# A minibinder against a flatworm cyclin-dependent kinase 2-associated protein

The target is cyclin-dependent kinase 2-associated protein from Platyhelminthes, possibly a single domain of it: MNPSNNSTFPYPSVPATEDMNKYAHLLQVIEEMGRDIKPTYANNKNAAERLKKNIHTARILVRECVSELERVLVG

The starting minibinder has 73 residues: LARLQRLNAIVSTLSDKALDAMNRVEAAREGGEPEEEARLARIRRRLLGQLMTALTAAHGESGPVIAEARRRN

A model of the two together, with the target as the first chain:
Amino acid sequence: MNPSNNSTFPYPSVPATEDMNKYAHLLQVIEEMGRDIKPTYANNKNAAERLKKNIHTARILVRECVSELERVLVG
Amino acid sequence: LARLQRLNAIVSTLSDKALDAMNRVEAAREGGEPEEEARLARIRRRLLGQLMTALTAAHGESGPVIAEARRRN
């Protein structure tokens, strides 16, 4: 008797290809940040706000790359 | 992996410091403190440069290791 079939698979695992997307995404974010550096120095408010947002995104992406490797290598 | 873990910690620290410096430059500008703004802007430039270097290094460490780890599993 199976009172709850759905509890066995409530959430799919993260797809394996997502790690390569995070690697490519990190490069894209780094390139965007590079383009916003000089306008930020020239007090372009939109560039500064975009740079702050991308600092947060890049931090998350690096952390996720480390977490994926820790999961695979350490087990 | 240890090098990437160290780079992650460096990126985390530099991100916080760079964001703080950016906000302080803006506050000094709004407060009409041009000497303080200039001082903070030099700090912001240094921290953003260091952050970009650390991110580039973390990206360079991630690609080959991630691809190898995925092939192993």

The site is largely helical. Nonpolar target residues such as I30, M33, I55, V62 and L69 lie among charged ones, including K52, R59 and E70, and the binder lays two helices across them. All structures and binding effects here are computed, with none measured.

Each mutant is made from the template, the best design so far, and compared with it. Mutations always refer to the binder and carry forward only when a mutant becomes the template.

## The nonpolar face and the rim near target N43

What does M52F in helix 2 do?

Computed binding stays about the same. The methionine lies against target I30 and M33, while the ring keeps I30 and trades M33 for G34 and I37. This patch seems to accept either large nonpolar side chain.

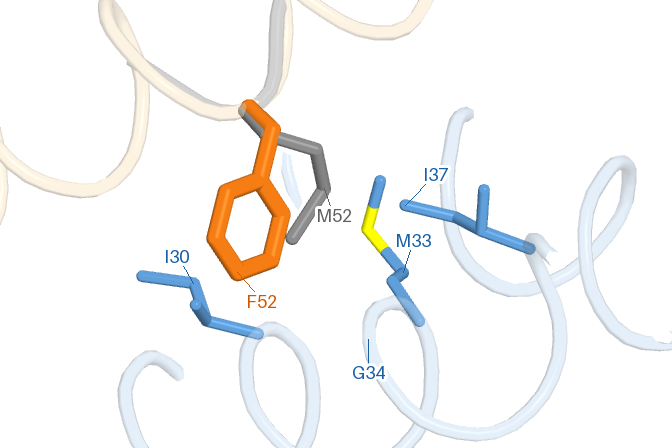
M52F, with the old side chain in gray, the new one in orange, and target I30, M33, G34 and I37 in blue. These views use one predicted model apiece and draw its polar contacts as dashes; the text goes by what most predictions agree on, which may be fewer bonds.

How does V11L in helix 1 fare?

The mutant is predicted to bind about as tightly as the template. Valine only grazes target R59, whereas the longer leucine reaches target V62. Elsewhere, contacts form with target L73, but binder L1 loses target L69 and binder M52 loses target I30, so gains and losses may cancel.

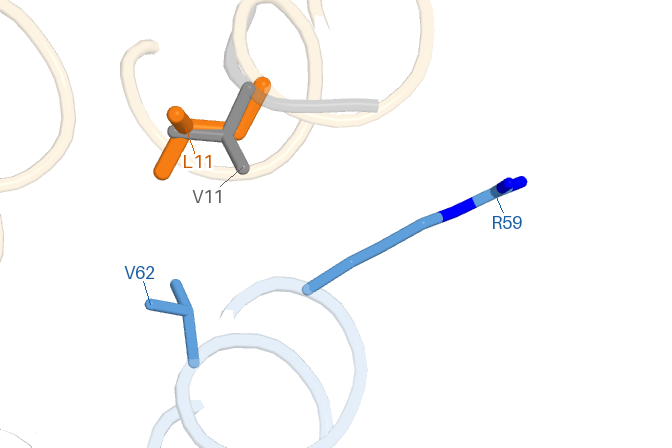
V11L beside target R59 and V62.

What follows from R29Y/E37A, one mutation in each helix?

By the model, binding is about as likely as before. Tyrosine preserves the arginine's hydrogen bond and packing with target N43, while alanine gives up the glutamate's faint contact with it. The salt bridge from binder R70 to target D19 also disappears, suggesting that it is dispensable.

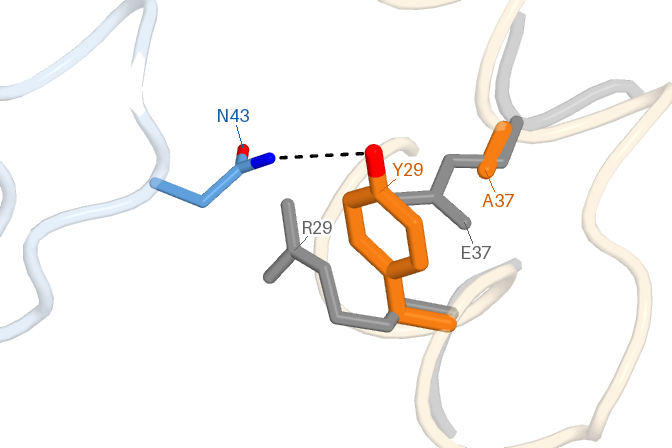
R29Y/E37A near target N43.

What happens with N8Y/L55K, which also spans both helices?

Computed binding goes down. Tyrosine retains the asparagine's contacts with target V62 and V66. Binder L55 nestles among target I30, M33 and A58, but lysine keeps only I30 and forms a salt bridge with target E31. Placing a charge in this nonpolar patch is the likely cost, although the tyrosine may contribute.

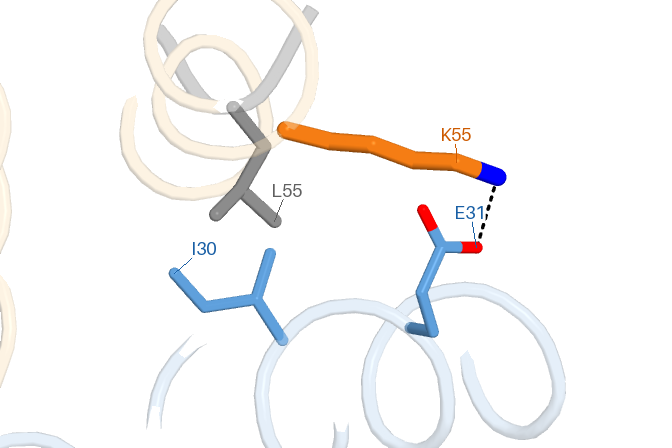
L55K with target I30 and E31, the old binder overlaid on the new pose.

Does R45K in helix 2 make a difference?

Predicted binding is essentially unchanged. Both side chains rest against target Y41, and their shared length and positive charge probably make them interchangeable here.

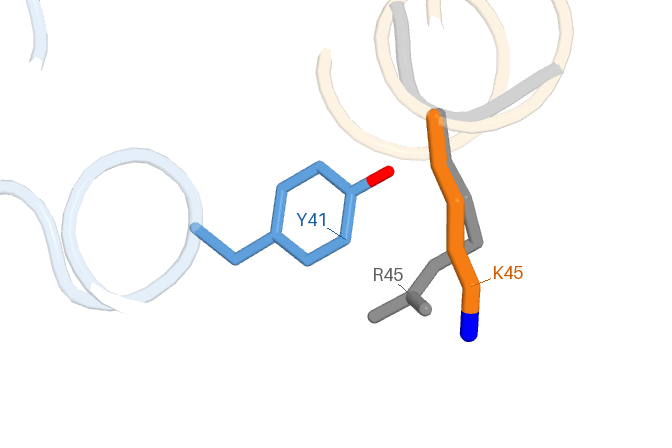
R45K next to target Y41.

## Along the binder's two helices

What is the effect of E37F/R70P, toward opposite ends of helix 2?

The mutant is far less likely to bind, by the model, and it adopts a different pose. The glutamate only brushes target N43, whereas phenylalanine meets target F9, Y11 and V72. Proline loses the arginine's salt bridge to target D19 and finds no lasting partner. Proline may disrupt the helix, or the new ring may favor another surface, and this pair cannot separate the two.

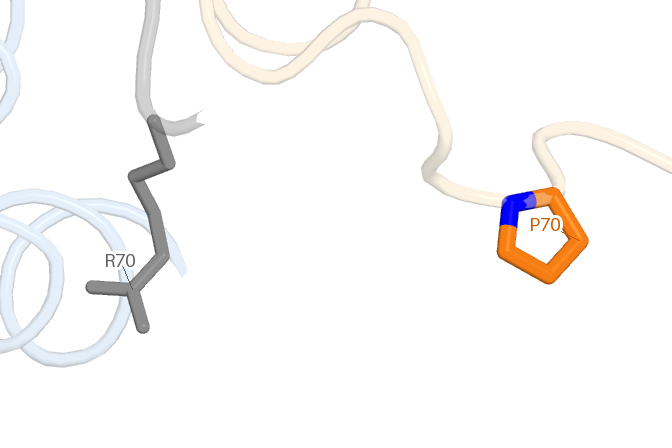
R70P, the old binder overlaid on the new pose, with no target residue near enough to draw.

How does T56I in helix 2 compare with the template?

Computed binding holds steady. Threonine and isoleucine both just skim target I30, so the added nonpolar surface probably goes unused.

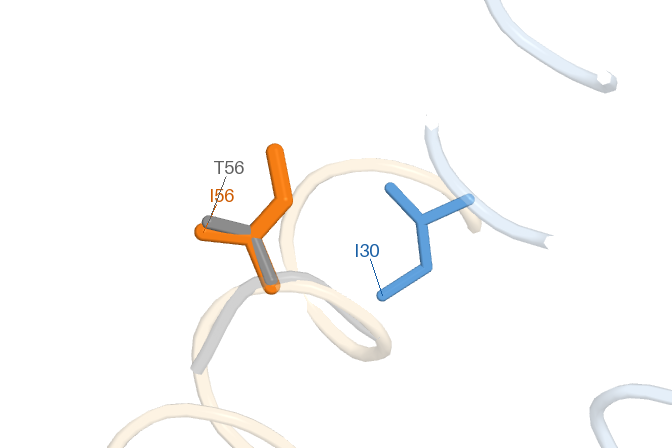
T56I beside target I30.

What comes of A18R/R29M in helix 1?

By the model, this mutant is far less likely to bind. In the template, binder A18 lightly contacts target I55, and binder R29 hydrogen-bonds to target N43. The mutant cannot be placed reliably, so it offers no contacts to explain the result. Crowding by the much larger arginine is one possibility, and methionine's inability to replace that hydrogen bond is another.

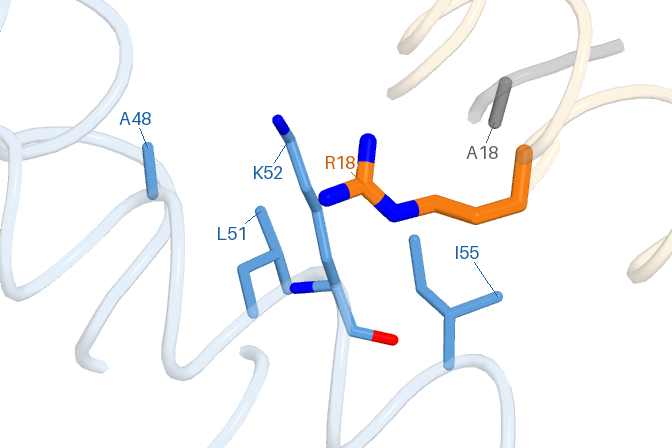
A18R, the mutant overlaid on the earlier pose, with target A48, L51, K52 and I55.

## Target Y23 and the stretch from K52 to E70

What does N8S/S62T do, with one mutation in each helix?

Computed binding goes up, and the mutant becomes the template. Serine draws back from the asparagine's partners, target V62 and V66, to a glancing contact. Threonine keeps position 62 against target Y23 and C65. Its extra methyl group may fill that space better, but the contacts show no clear cause, and neither mutation is tested alone.

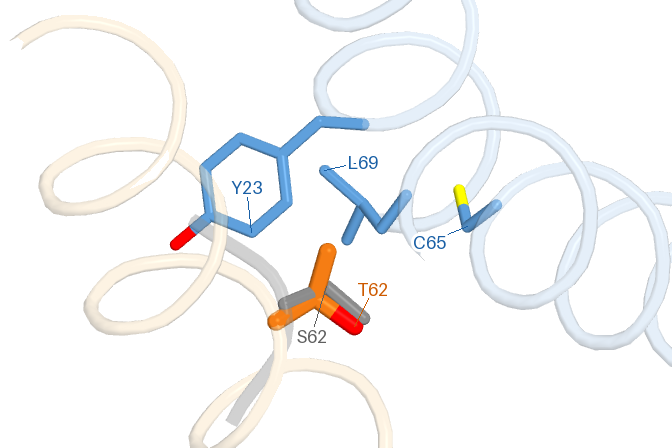
S62T among target Y23, C65 and L69.

How does L1Q/Q5F, at the binder's N-terminal end, turn out?

It is predicted to bind much as the template does. Glutamine at position 1 loses the leucine's contact with target E70. At position 5, a hydrogen bond to target E70 gives way to ring packing against target V66 and E70, plausibly an even exchange.

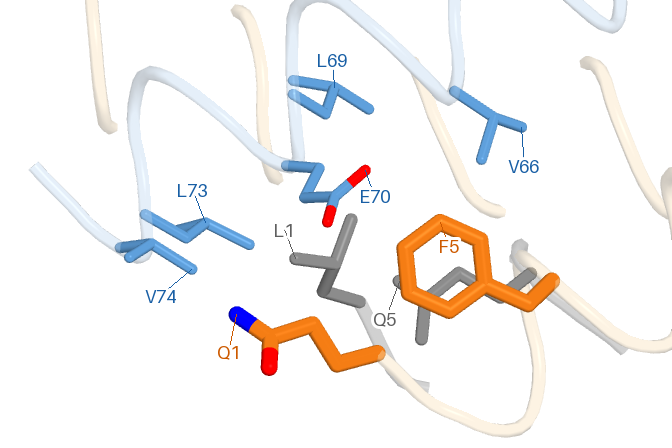
L1Q/Q5F with target V66, L69, E70, L73 and V74.

What happens when N23Q/T62F alters both helices?

The mutant is predicted to bind more weakly. Glutamine loses the asparagine's hydrogen bond to target K52. Phenylalanine keeps target Y23 and C65 and adds target L26, V62 and V66, while binder L4 loses target V66. The ring may be too bulky despite its wider reach, though the missing hydrogen bond could also matter.

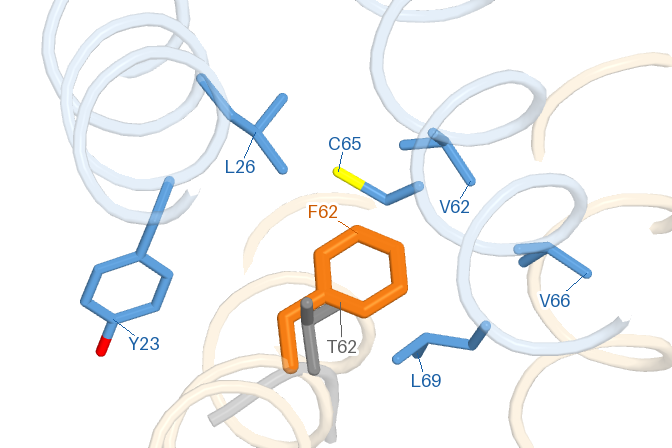
T62F among target Y23, L26, V62, C65, V66 and L69.

What is the result of Q5R/S12D in helix 1?

Computed binding goes down. Arginine replaces the glutamine's hydrogen bond to target E70 with a salt bridge. Where serine leans on target R59, aspartate forms salt bridges with target R59 and R63. These contacts look favorable and do not explain the decline. Possibly the ion pairs fail to repay the cost of shedding water, or aspartate destabilizes the helix.

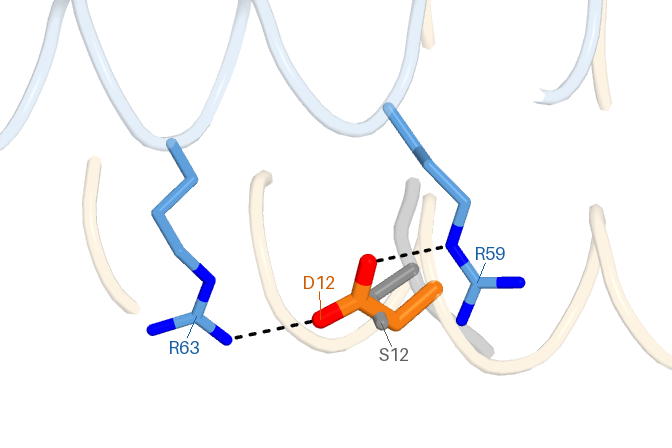
S12D beside target R59 and R63.

Does L19W in helix 1 change the prediction?

Binding remains about as likely, by the model. Leucine contacts target K52 and I55, while tryptophan holds on to K52 alone. The large ring appears to be tolerated without adding useful packing.

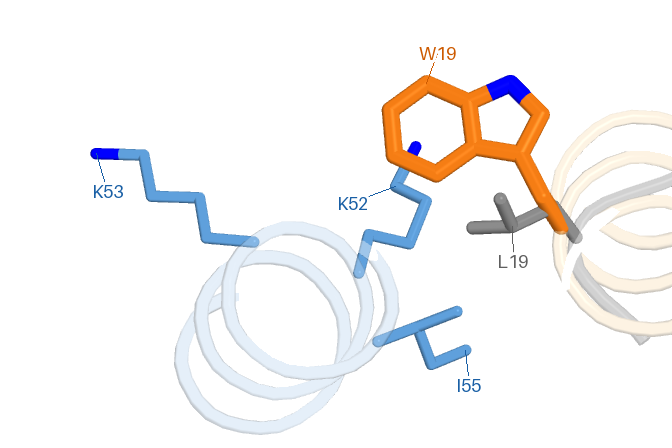
L19W near target K52, K53 and I55.

## The binder's C-terminal end and accompanying sites

How does N23D/R70I, in helix 1 and late in helix 2, fare?

Computed binding is about level. Aspartate turns the hydrogen bond with target K52 into a salt bridge. Isoleucine settles against target A16, whereas arginine only grazes target M20. Together, these exchanges bring no evident advantage.

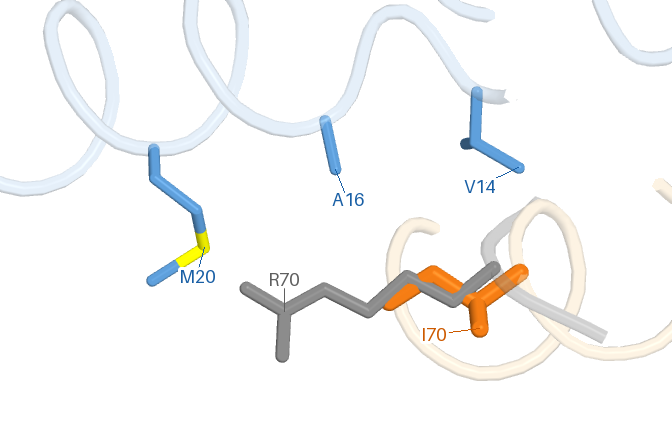
R70I with target V14, A16 and M20.

What does I66Y in helix 2 do?

The model makes this mutant less likely to bind. Isoleucine fits among target M20, Y23 and L69. Tyrosine keeps those neighbors, reaches target D19 and C65, and hydrogen-bonds to target E68. A longer contact list need not mean a better fit, and the large ring with its polar tip may suit this mostly nonpolar space poorly.

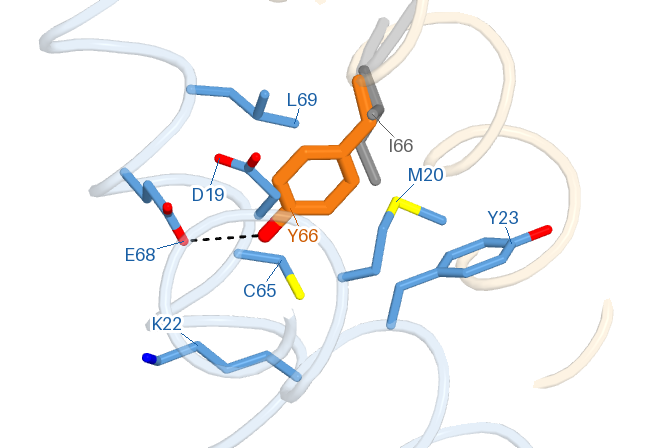
I66Y among target D19, M20, Y23, C65, E68 and L69.

What follows from L1R/I66V, near opposite ends of the chain?

The mutant is predicted to bind far more weakly. Arginine retains only a trace of the leucine's contact with target E70. Valine, a carbon smaller than isoleucine, loses target Y23 and scarcely reaches target M20 and L69. Since position 1 tolerates change in L1Q/Q5F, an underfilled space at 66 is the likelier cause, though it is not isolated.

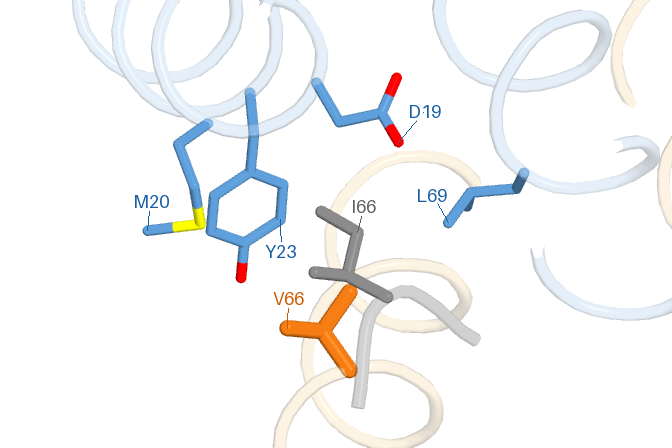
I66V with target D19, M20, Y23 and L69.

What is the effect of V65L in helix 2?

This mutant is predicted to bind more tightly and becomes the template. Leucine keeps the valine's contact with target L69 and extends to target L73, while binder A69 gains target V72. The benefit belongs to this single mutation, probably through broader nonpolar packing and perhaps leucine's greater preference for helices.

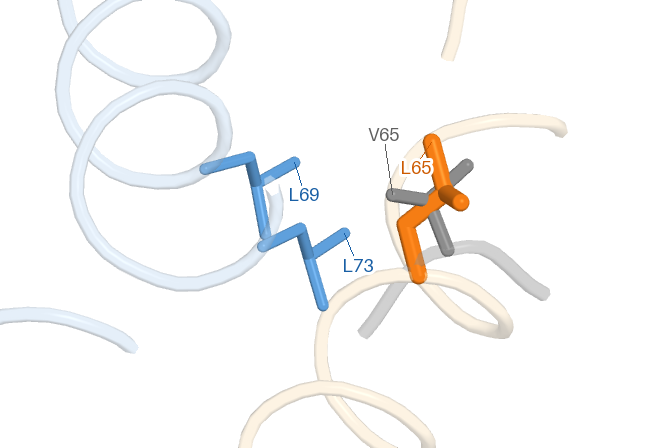
V65L beside target L69 and L73.

How does R45L/A69M in helix 2 turn out?

Computed binding goes down. Leucine loses the arginine's contact with target Y41, which lysine preserves in R45K, and binder M52 loses target I37. Methionine keeps the alanine's partners, target V72 and L73, and also reaches the charged target D19. Either lost packing near target Y41 or added bulk at binder position 69 could be responsible.

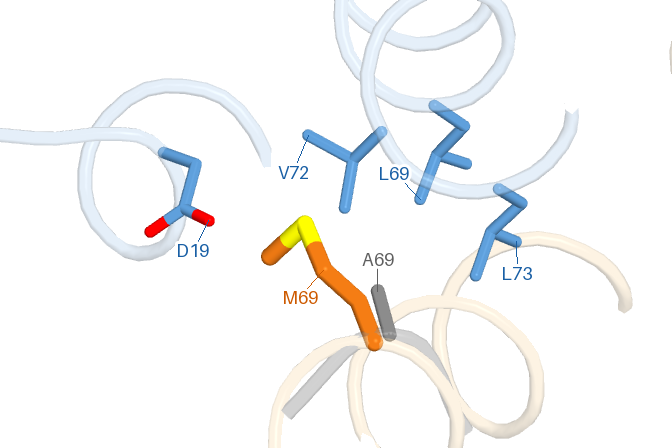
A69M among target D19, L69, V72 and L73.

## The whole interface

The best design overall carries N8S/S62T/V65L. By the model, it is far more likely to bind than the starting design, and its interface is predicted with confidence.

Its sequence is: LARLQRLSAIVSTLSDKALDAMNRVEAAREGGEPEEEARLARIRRRLLGQLMTALTAAHGETGPLIAEARRRN

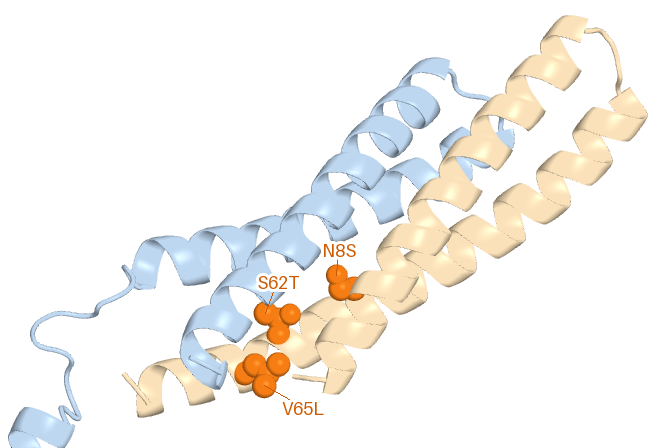
The final complex, with the target in pale blue, the binder in pale orange, and the side chains changed by N8S/S62T/V65L as orange spheres.

The predictions favor a largely nonpolar face on helix 2. Binder L48, L51, M52, L55, A58 and H59 cover a target surface that includes L26, I30, M33, I37, I55 and V62, with phenylalanine also accepted at binder position 52. Farther along the binder, they favor threonine at 62 (tested together with serine at 8), leucine at 65 to reach target L73, and isoleucine at 66 against target Y23.

Helix 1 adds packing through binder L19 and M22 and supplies polar partners: binder Q5 for target E70, binder D16 for target R59, and binder N23 and E26 for target K52. At the rim, arginine or tyrosine at binder position 29 can hydrogen-bond to target N43, and arginine or lysine at 45 suits target Y41.

The clearest substitution to avoid in the binder is tyrosine at 66. Paired mutations also argue, less directly, against valine at 66, lysine at 55, bulky residues at 18 or 62, and proline at 70. Added salt bridges bring no predicted gain in these mutants, and the model instead favors modest changes in side-chain size that preserve or extend nonpolar packing.